Scientist: A histidine sits between a nonpolar patch and a run of charged side chains on our target, a phage gp6-like head-tail connector protein from Alphaproteobacteria. A 90-residue minibinder lays two helices across that site.

The target sequence is MVDLVTVEEANDHLRLDLEGNDDEFDDERLPDLELKIAQASDIVVGYLKKPDNTWTAQSVPPAIKAATLLVLSALWEDREGTGDGDFLRPDGAVARLLVRHRDPAIA

The starting binder is RSRLERLIDRRGPSLSAVVAAAIDIVAEGSPYAYEEAIETLSLFLRESGDDDILEAAAEEKGLEITSDPSENFYRLAEFIYEYMRDPVLQ

Here is the predicted structure of the unmutated complex.
């Protein structure tokens, strides 16, 4: 399984400015961001129960990418003590984004 | 450049993804598809910390998320999607 979002997408979503004033990705936070991207991707895949998916950051359905970015934001804010611990709640955006992909319809 | 446009510029690819997801919801054609799409976009913006986009849209473009859901969905999604669909060329 690969990451569902790129570092560039995560940087834009979180507004971290990892390139700093030099437009280069050399920020000390990059390894932690990459870890959080992997964690968020794994959480979303696990929520959907699709460990055998073939998605990449380029092929992932848009709803799943958006949900992964929200989960990433919650994980990132948790390292700062401000994260939303209940980001998978049924009435939240992540659950709504993932509803079409969560379970097979009645076969 | 308006405040709404500056706020949208800050979110880039994440808004493209959620707008595409909302369009897919509408394409399913259920009686509640427009309301669900708008709620999903609105919740995304709020949970990502960008509820200012919703407020600026209401103030600047007259886009009221809570009135006629189908009209609000078309206007909000269309505005964001058109504004962002090719940001590299702007």
């Amino acid at each position: 399984m690969v990451d569902l979002v790129t570092v560039e997408e995560a940087n834009d979503h979180l507004r971290l400015d990892l390139e700093g004033n030099d437009d280069e990705f050399d920020d000390e936070r990059l390894p932690d961001l990459e870890l959080k991207i992997a964690q968020a991707s794994d959480i979303v895949v696990g929520y959907l129960k699709k460990p055998d998916n073939t998605w990449t950051a380029q092929s992932v359905p848009p709803a799943i990418k958006a949900a992964t970015l929200l989960v990433l934001s919650a994980l990132w804010e948790d390292r700062e003590g401000t994260g939303d611990g209940d980001f998978l709640r049924p009435d939240g955006a992540v659950a709504r984004l993932l509803v079409r992909h969560r379970d097979p319809a009645i076969a | 450049r308006s405040r709404l446009e500056r706020l949208i510029d800050r979110r880039g690819p994440s808004l493209s993804a959620v707008v595409a997801a909302a369009i897919d919801i509408v394409a399913e054609g259920s009686p509640y598809a427009y309301e669900e799409a708008i709620e999903t976009l609105s919740l995304f913006l709020r949970e990502s910390g960008d509820d200012d986009i919703l407020e600026a849209a209401a103030e600047e473009k007259g886009l009221e998320i809570t009135s006629d859901p189908s009209e609000n969905f078309y206007r909000l999604a269309e505005f964001i999607y058109e504004y962002m669909r090719d940001p590299v060329l702007q």

How is each replacement in the binder judged?

Colleague: All the structures and binding outcomes here are computed predictions, not measured results. Each mutant is compared with the reference, meaning the best design so far.

Scientist: What happens with glutamate 47 to alanine, in the binder's second helix?

Colleague: It is disfavored by the calculation. Glu47 forms a salt bridge with target Arg89 and a hydrogen bond to the backbone of target Ala93. Alanine's side chain can do neither, which probably outweighs any relief from repulsion by target Asp84, though the mutant cannot be placed reliably.

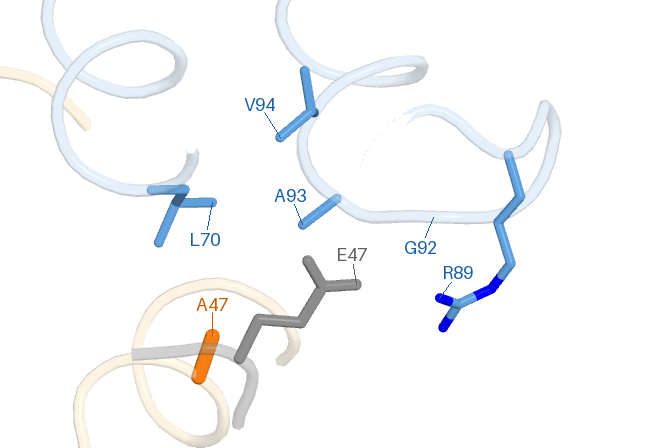
Glutamate 47 to alanine near target Arg89 and Ala93, with the old side chain gray, the new one orange and target residues blue. Here and below, any dashes link polar atoms that lie close in one sampled model; some don't hold up in repeat predictions, and the text doesn't count them.

Scientist: And arginine 10 to tyrosine, in the first helix?

Colleague: The calculation strongly disfavors it. Arg10 lies near another positive charge, target Arg15, so removing it might seem helpful. The mutant's position on the target is uncertain, and the contacts don't explain the loss.

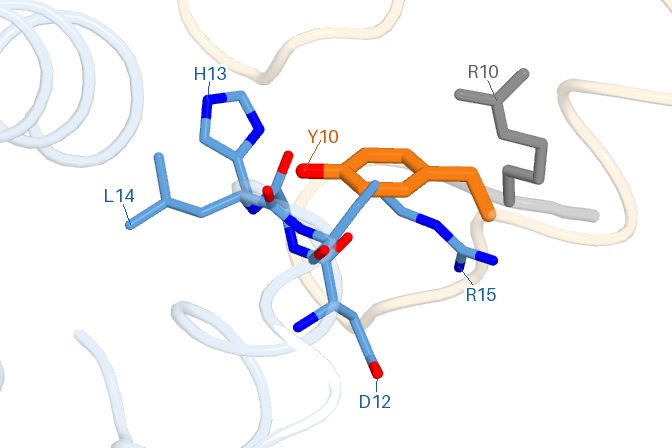
Arginine 10 to tyrosine, overlaid on the earlier pose, near target Asp12, His13 and Arg15.

Scientist: What about alanine 21 to leucine, farther along that helix?

Colleague: This mutant is heavily disfavored. Ala21 rests against target Pro62 and Ala63. No dependable arrangement emerges with leucine, but I infer that the helices approach too closely here for a bulky side chain.

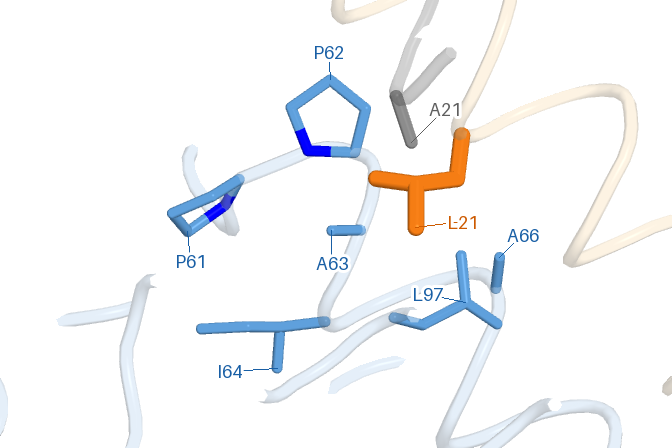
Alanine 21 to leucine, overlaid on the earlier pose, near target Pro62, Ala63 and Ala66.

Scientist: How does phenylalanine 44 to methionine fare, in the second helix?

Colleague: It is strongly disfavored by the calculation. The ring lies against target His13, Ala66 and Leu70. Methionine is also nonpolar, but its flexible chain may be a poor substitute for a flat ring. That is tentative, since the model cannot settle where this mutant sits.

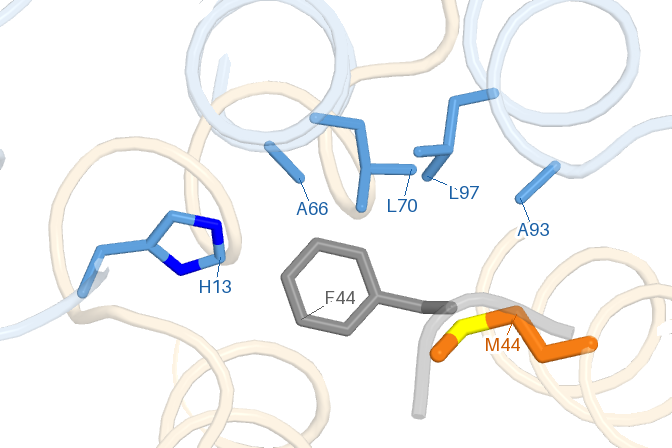
Phenylalanine 44 to methionine, overlaid on the earlier pose, near target His13, Ala66 and Leu70.

Scientist: And proline 13 to alanine, in the first helix?

Colleague: The calculation disfavors it by a wide margin. Binder Pro13 leans on target Glu9 and Asp12. Alanine usually suits a helix, but may offer too little surface here. There is no trustworthy placement to check that against, and the starting design remains the reference.

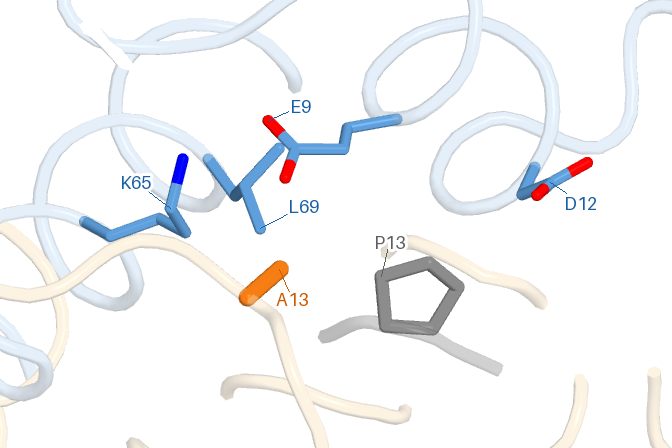
Proline 13 to alanine, overlaid on the earlier pose, near target Glu9 and Asp12.

Scientist: What does alanine 17 to tyrosine do, one turn along?

Colleague: It is favored by the calculation and becomes the reference. Ala17 touches target Lys65 and Ala66, whereas tyrosine lies against Pro62 and Lys65 and hydrogen bonds to target Glu9. A broad ring with a polar tip seems to suit this mixed surface, even though binder Glu39 loses contact with target Arg96.

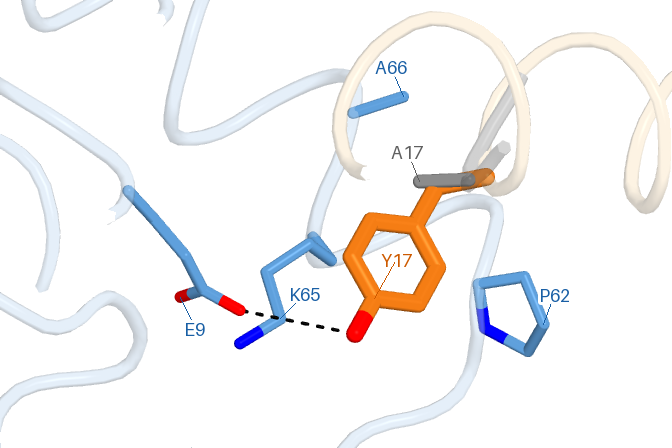
Alanine 17 to tyrosine, with target Glu9, Pro62, Lys65 and Ala66.

Scientist: With Tyr17 in place, what about serine 48 to asparagine, in the second helix?

Colleague: The calculation has no real preference, so serine stays. Ser48 only grazes target His13 and Leu70, while asparagine hydrogen bonds to the histidine and meets the leucine. The cost of taking an amide out of water may cancel those gains.

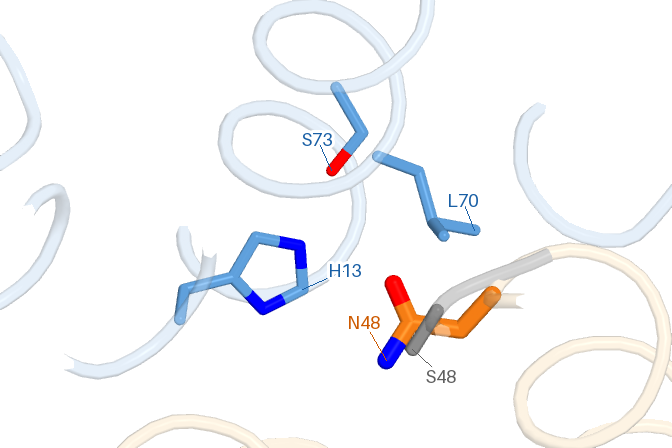
Serine 48 to asparagine, with target His13, Leu70 and Ser73.

Scientist: And phenylalanine 44 to alanine?

Colleague: It is neither favored nor disfavored, and Phe44 is kept. The ring's contacts with target His13, Ala66 and Leu70 give way to faint ones with Leu70 and Ala93, while binder Thr40 picks up target Arg96. The contacts don't explain why losing the ring costs so little.

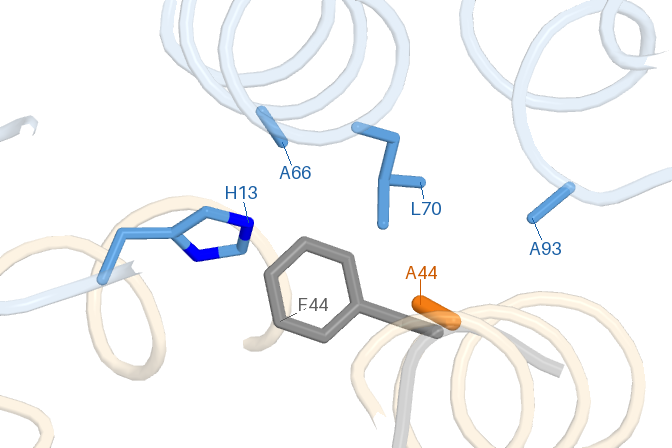
Phenylalanine 44 to alanine, with target His13, Ala66, Leu70 and Ala93.

Scientist: How does proline 13 to leucine come out?

Colleague: The calculation strongly favors it, making it the new reference. Proline by now touches only target Glu9. Leucine spreads across Glu8, Glu9 and Asp12, and its backbone hydrogen bonds to Asp12. It probably helps by covering the carbon portions of those acidic residues and restoring the backbone NH that proline lacks. Elsewhere, binder Val18 reaches target Ala66, and binder Glu39 forms a salt bridge with target Arg96.

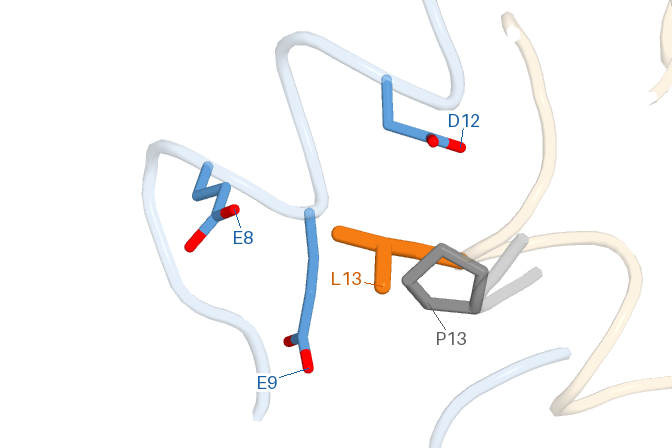
Proline 13 to leucine, with target Glu8, Glu9 and Asp12.

Scientist: What about its neighbor, serine 14 to tyrosine?

Colleague: That replacement is sharply disfavored. Ser14 hydrogen bonds to target Asp12 and His13. Tyrosine still touches both, but trades those bonds for one to target Arg15. A small hydroxyl side chain seems to fit this close polar network much better than a long one.

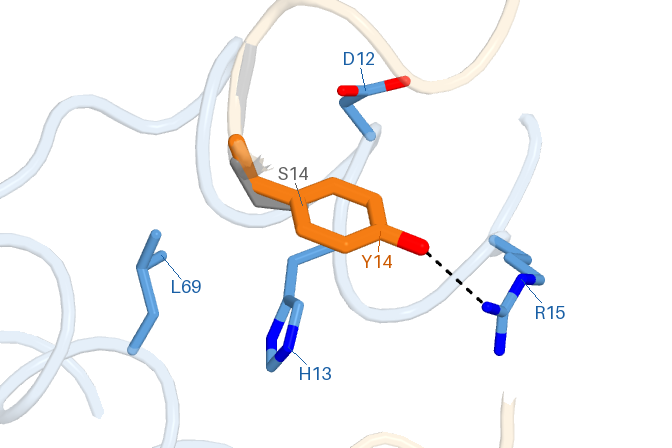
Serine 14 to tyrosine, with target Asp12, His13 and Arg15.

Scientist: And glutamate 39 to glutamine, in the second helix?

Colleague: The calculation disfavors this one. The salt bridge to target Arg96 dwindles to a glancing contact. Glutamine has nearly the same shape as glutamate, so the missing negative charge is the likely cause.

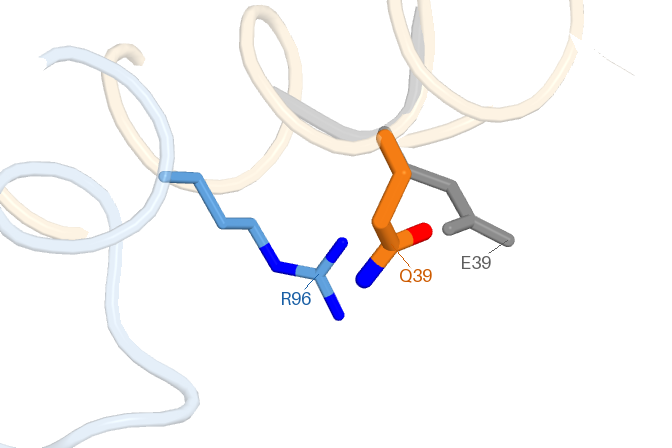
Glutamate 39 to glutamine, beside target Arg96.

Scientist: What comes of leucine 13 to asparagine?

Colleague: It is strongly disfavored, so Leu13 stays. Where leucine covers target Glu8, Glu9 and Asp12, asparagine scarcely reaches Asp12, and the backbone hydrogen bond goes. Binder Ser14 also loses its hydrogen bond to target His13, and a new salt bridge from binder Asp52 to target Arg15 does not compensate. Along with the alanine result, this suggests that nonpolar bulk matters here, beyond simply removing proline.

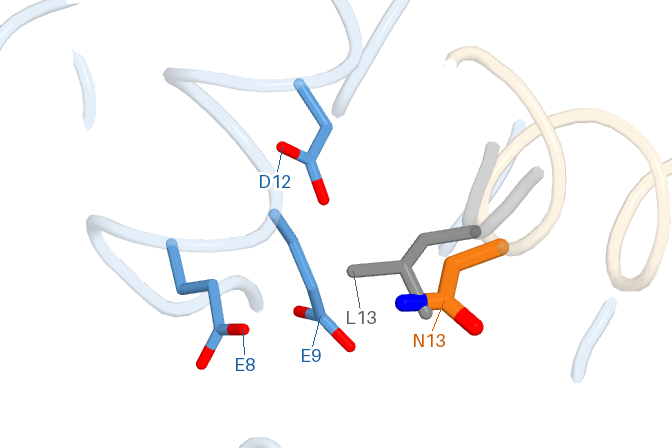
Leucine 13 to asparagine, with target Glu8, Glu9 and Asp12.

Scientist: How does phenylalanine 44 to methionine fare now that the binder carries Leu13 and Tyr17?

Colleague: Again the calculation heavily disfavors it. Methionine keeps the contact with target Leu70 but gives up His13 and Ala66. Packing also loosens between binder Tyr17 and target Glu9, and between binder Glu47 and target Ala93. Since alanine is tolerated in an earlier reference, methionine may be disturbing its surroundings as well as removing the ring.

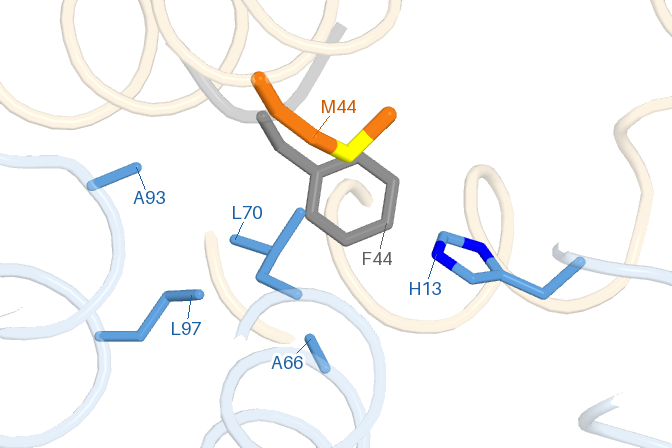
Phenylalanine 44 to methionine, with target His13, Ala66, Leu70 and Ala93.

Scientist: And glycine 12 to arginine, in the first helix?

Colleague: The two come out about level, and glycine is retained. Its backbone hydrogen bonds to target Asp12, which arginine merely brushes. No salt bridge forms, so a nearby opposite charge is no guarantee of pairing.

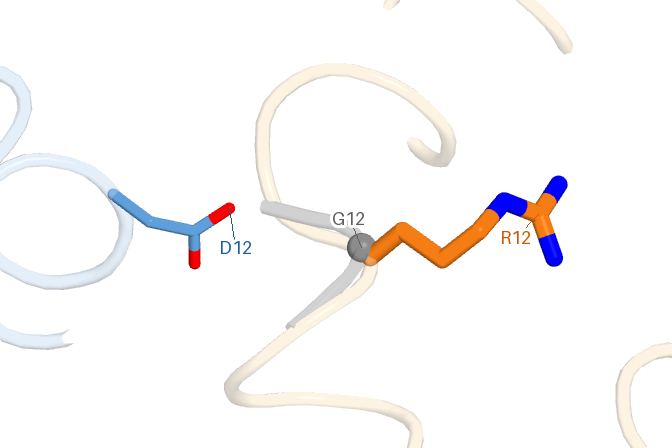
Glycine 12 to arginine, beside target Asp12.

Scientist: What about glutamate 36 to aspartate, in the second helix?

Colleague: This mutant is favored by the calculation and takes over as the reference. Glu36 pairs with target Arg100, while the shorter aspartate forms salt bridges with both Arg96 and Arg100. Binder Glu39 gives up its own bridge to Arg96 but stays against it. The shorter side chain probably holds the charge in a better spot between the arginines.

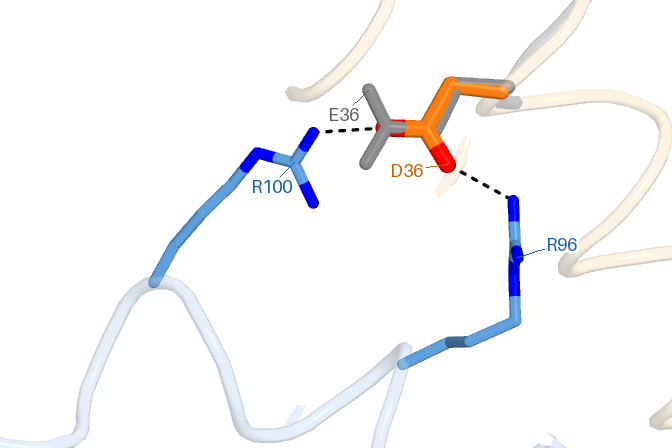
Glutamate 36 to aspartate, with target Arg96 and Arg100.

Scientist: What does isoleucine 25 to glutamate do, in the first helix?

Colleague: The calculation is essentially indifferent, so Ile25 remains. Both side chains lie along target Arg100, and glutamate adds a salt bridge to it. That arginine already pairs with binder Glu28 and Asp36, so another acid may have little to offer.

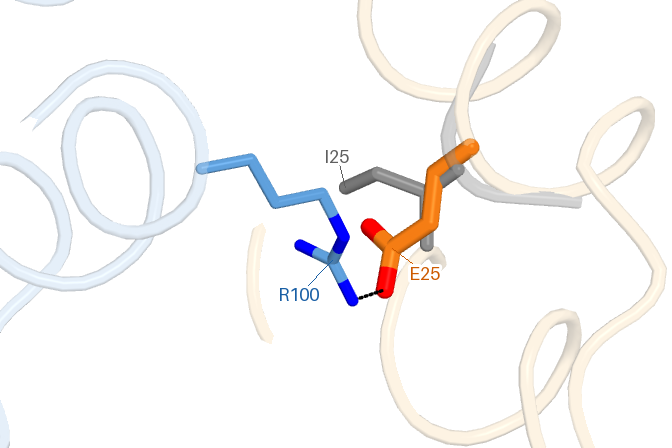
Isoleucine 25 to glutamate, beside target Arg100.

Scientist: And phenylalanine 44 to asparagine?

Colleague: It is disfavored by a large margin. Of the ring's contacts with target His13, Ala66 and Leu70, only a trace with Leu70 survives, and binder Arg10 loses a salt bridge to target Asp17. A polar amide may be costly on this largely nonpolar patch in a way that alanine's methyl group is not.

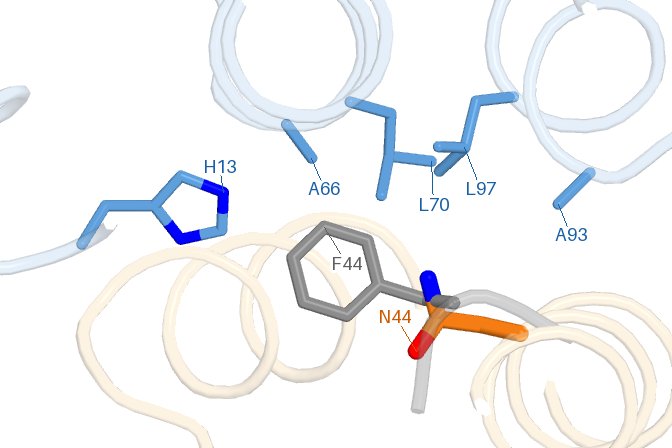
Phenylalanine 44 to asparagine, with target His13, Ala66, Leu70 and Leu97.

Scientist: How about arginine 10 to glycine?

Colleague: The calculation disfavors it. In this reference, Arg10 rests on target Arg15, hydrogen bonds to its backbone and pairs with target Asp17. Glycine only skims target Asp12. Binder Arg11 and Ser14 gain hydrogen bonds, but apparently these cannot replace the arginine's hold on the target loop.

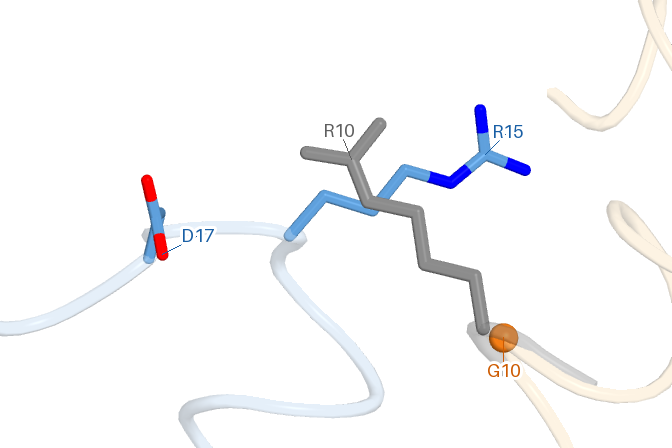
Arginine 10 to glycine, with target Arg15 and Asp17.

Scientist: And glutamate 39 to aspartate?

Colleague: Neither is favored over the other, and Glu39 stays. Glutamate lies against target Arg96, which aspartate hardly reaches. Unlike glutamine, aspartate keeps the charge, and binder Asp36 now supplies the salt bridge. Either fact could account for the tolerance.

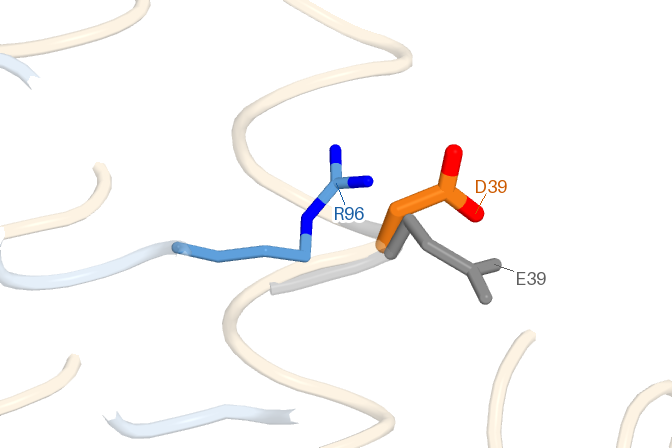
Glutamate 39 to aspartate, beside target Arg96.

Scientist: Which design comes out best overall?

Colleague: The one combining alanine 17 to tyrosine, proline 13 to leucine and glutamate 36 to aspartate. The calculation strongly favors it over the start, and its interface is predicted with confidence.

Its sequence is RSRLERLIDRRGLSLSYVVAAAIDIVAEGSPYAYEDAIETLSLFLRESGDDDILEAAAEEKGLEITSDPSENFYRLAEFIYEYMRDPVLQ

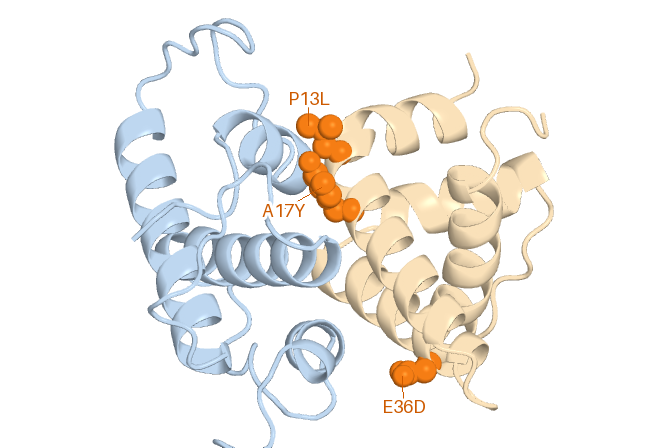
The whole final complex, with the target pale blue, the binder pale orange and the side chains that differ from the start as orange spheres.

Scientist: So what does this target want from a binder?

Colleague: On the binder's first helix, the predictions favor a sizeable nonpolar side chain at 13, with leucine covering target Glu8, Glu9 and Asp12, and tyrosine at 17 to reach target Glu9 and Lys65. They prefer small residues where the approach is close: serine at 14 by target His13, and alanine at 21 by target Pro62 and Ala63. Arginine is preferred at 10, facing the target loop that carries Arg15 and Asp17.

On the second helix, they favor acids facing the target's arginines: aspartate at 36 between Arg96 and Arg100, either acid at 39 near Arg96, and glutamate at 47 by Arg89. Phenylalanine suits 44, over target His13, Ala66 and Leu70, although alanine matches it in the one background where they are compared.

The predictions argue against tyrosine at 14, leucine at 21, alanine or asparagine at 13, tyrosine or glycine at 10, methionine or asparagine at 44, and the uncharged replacements at 39 and 47. Extra polar contacts from 25 or 48 bring no clear gain in predicted binding.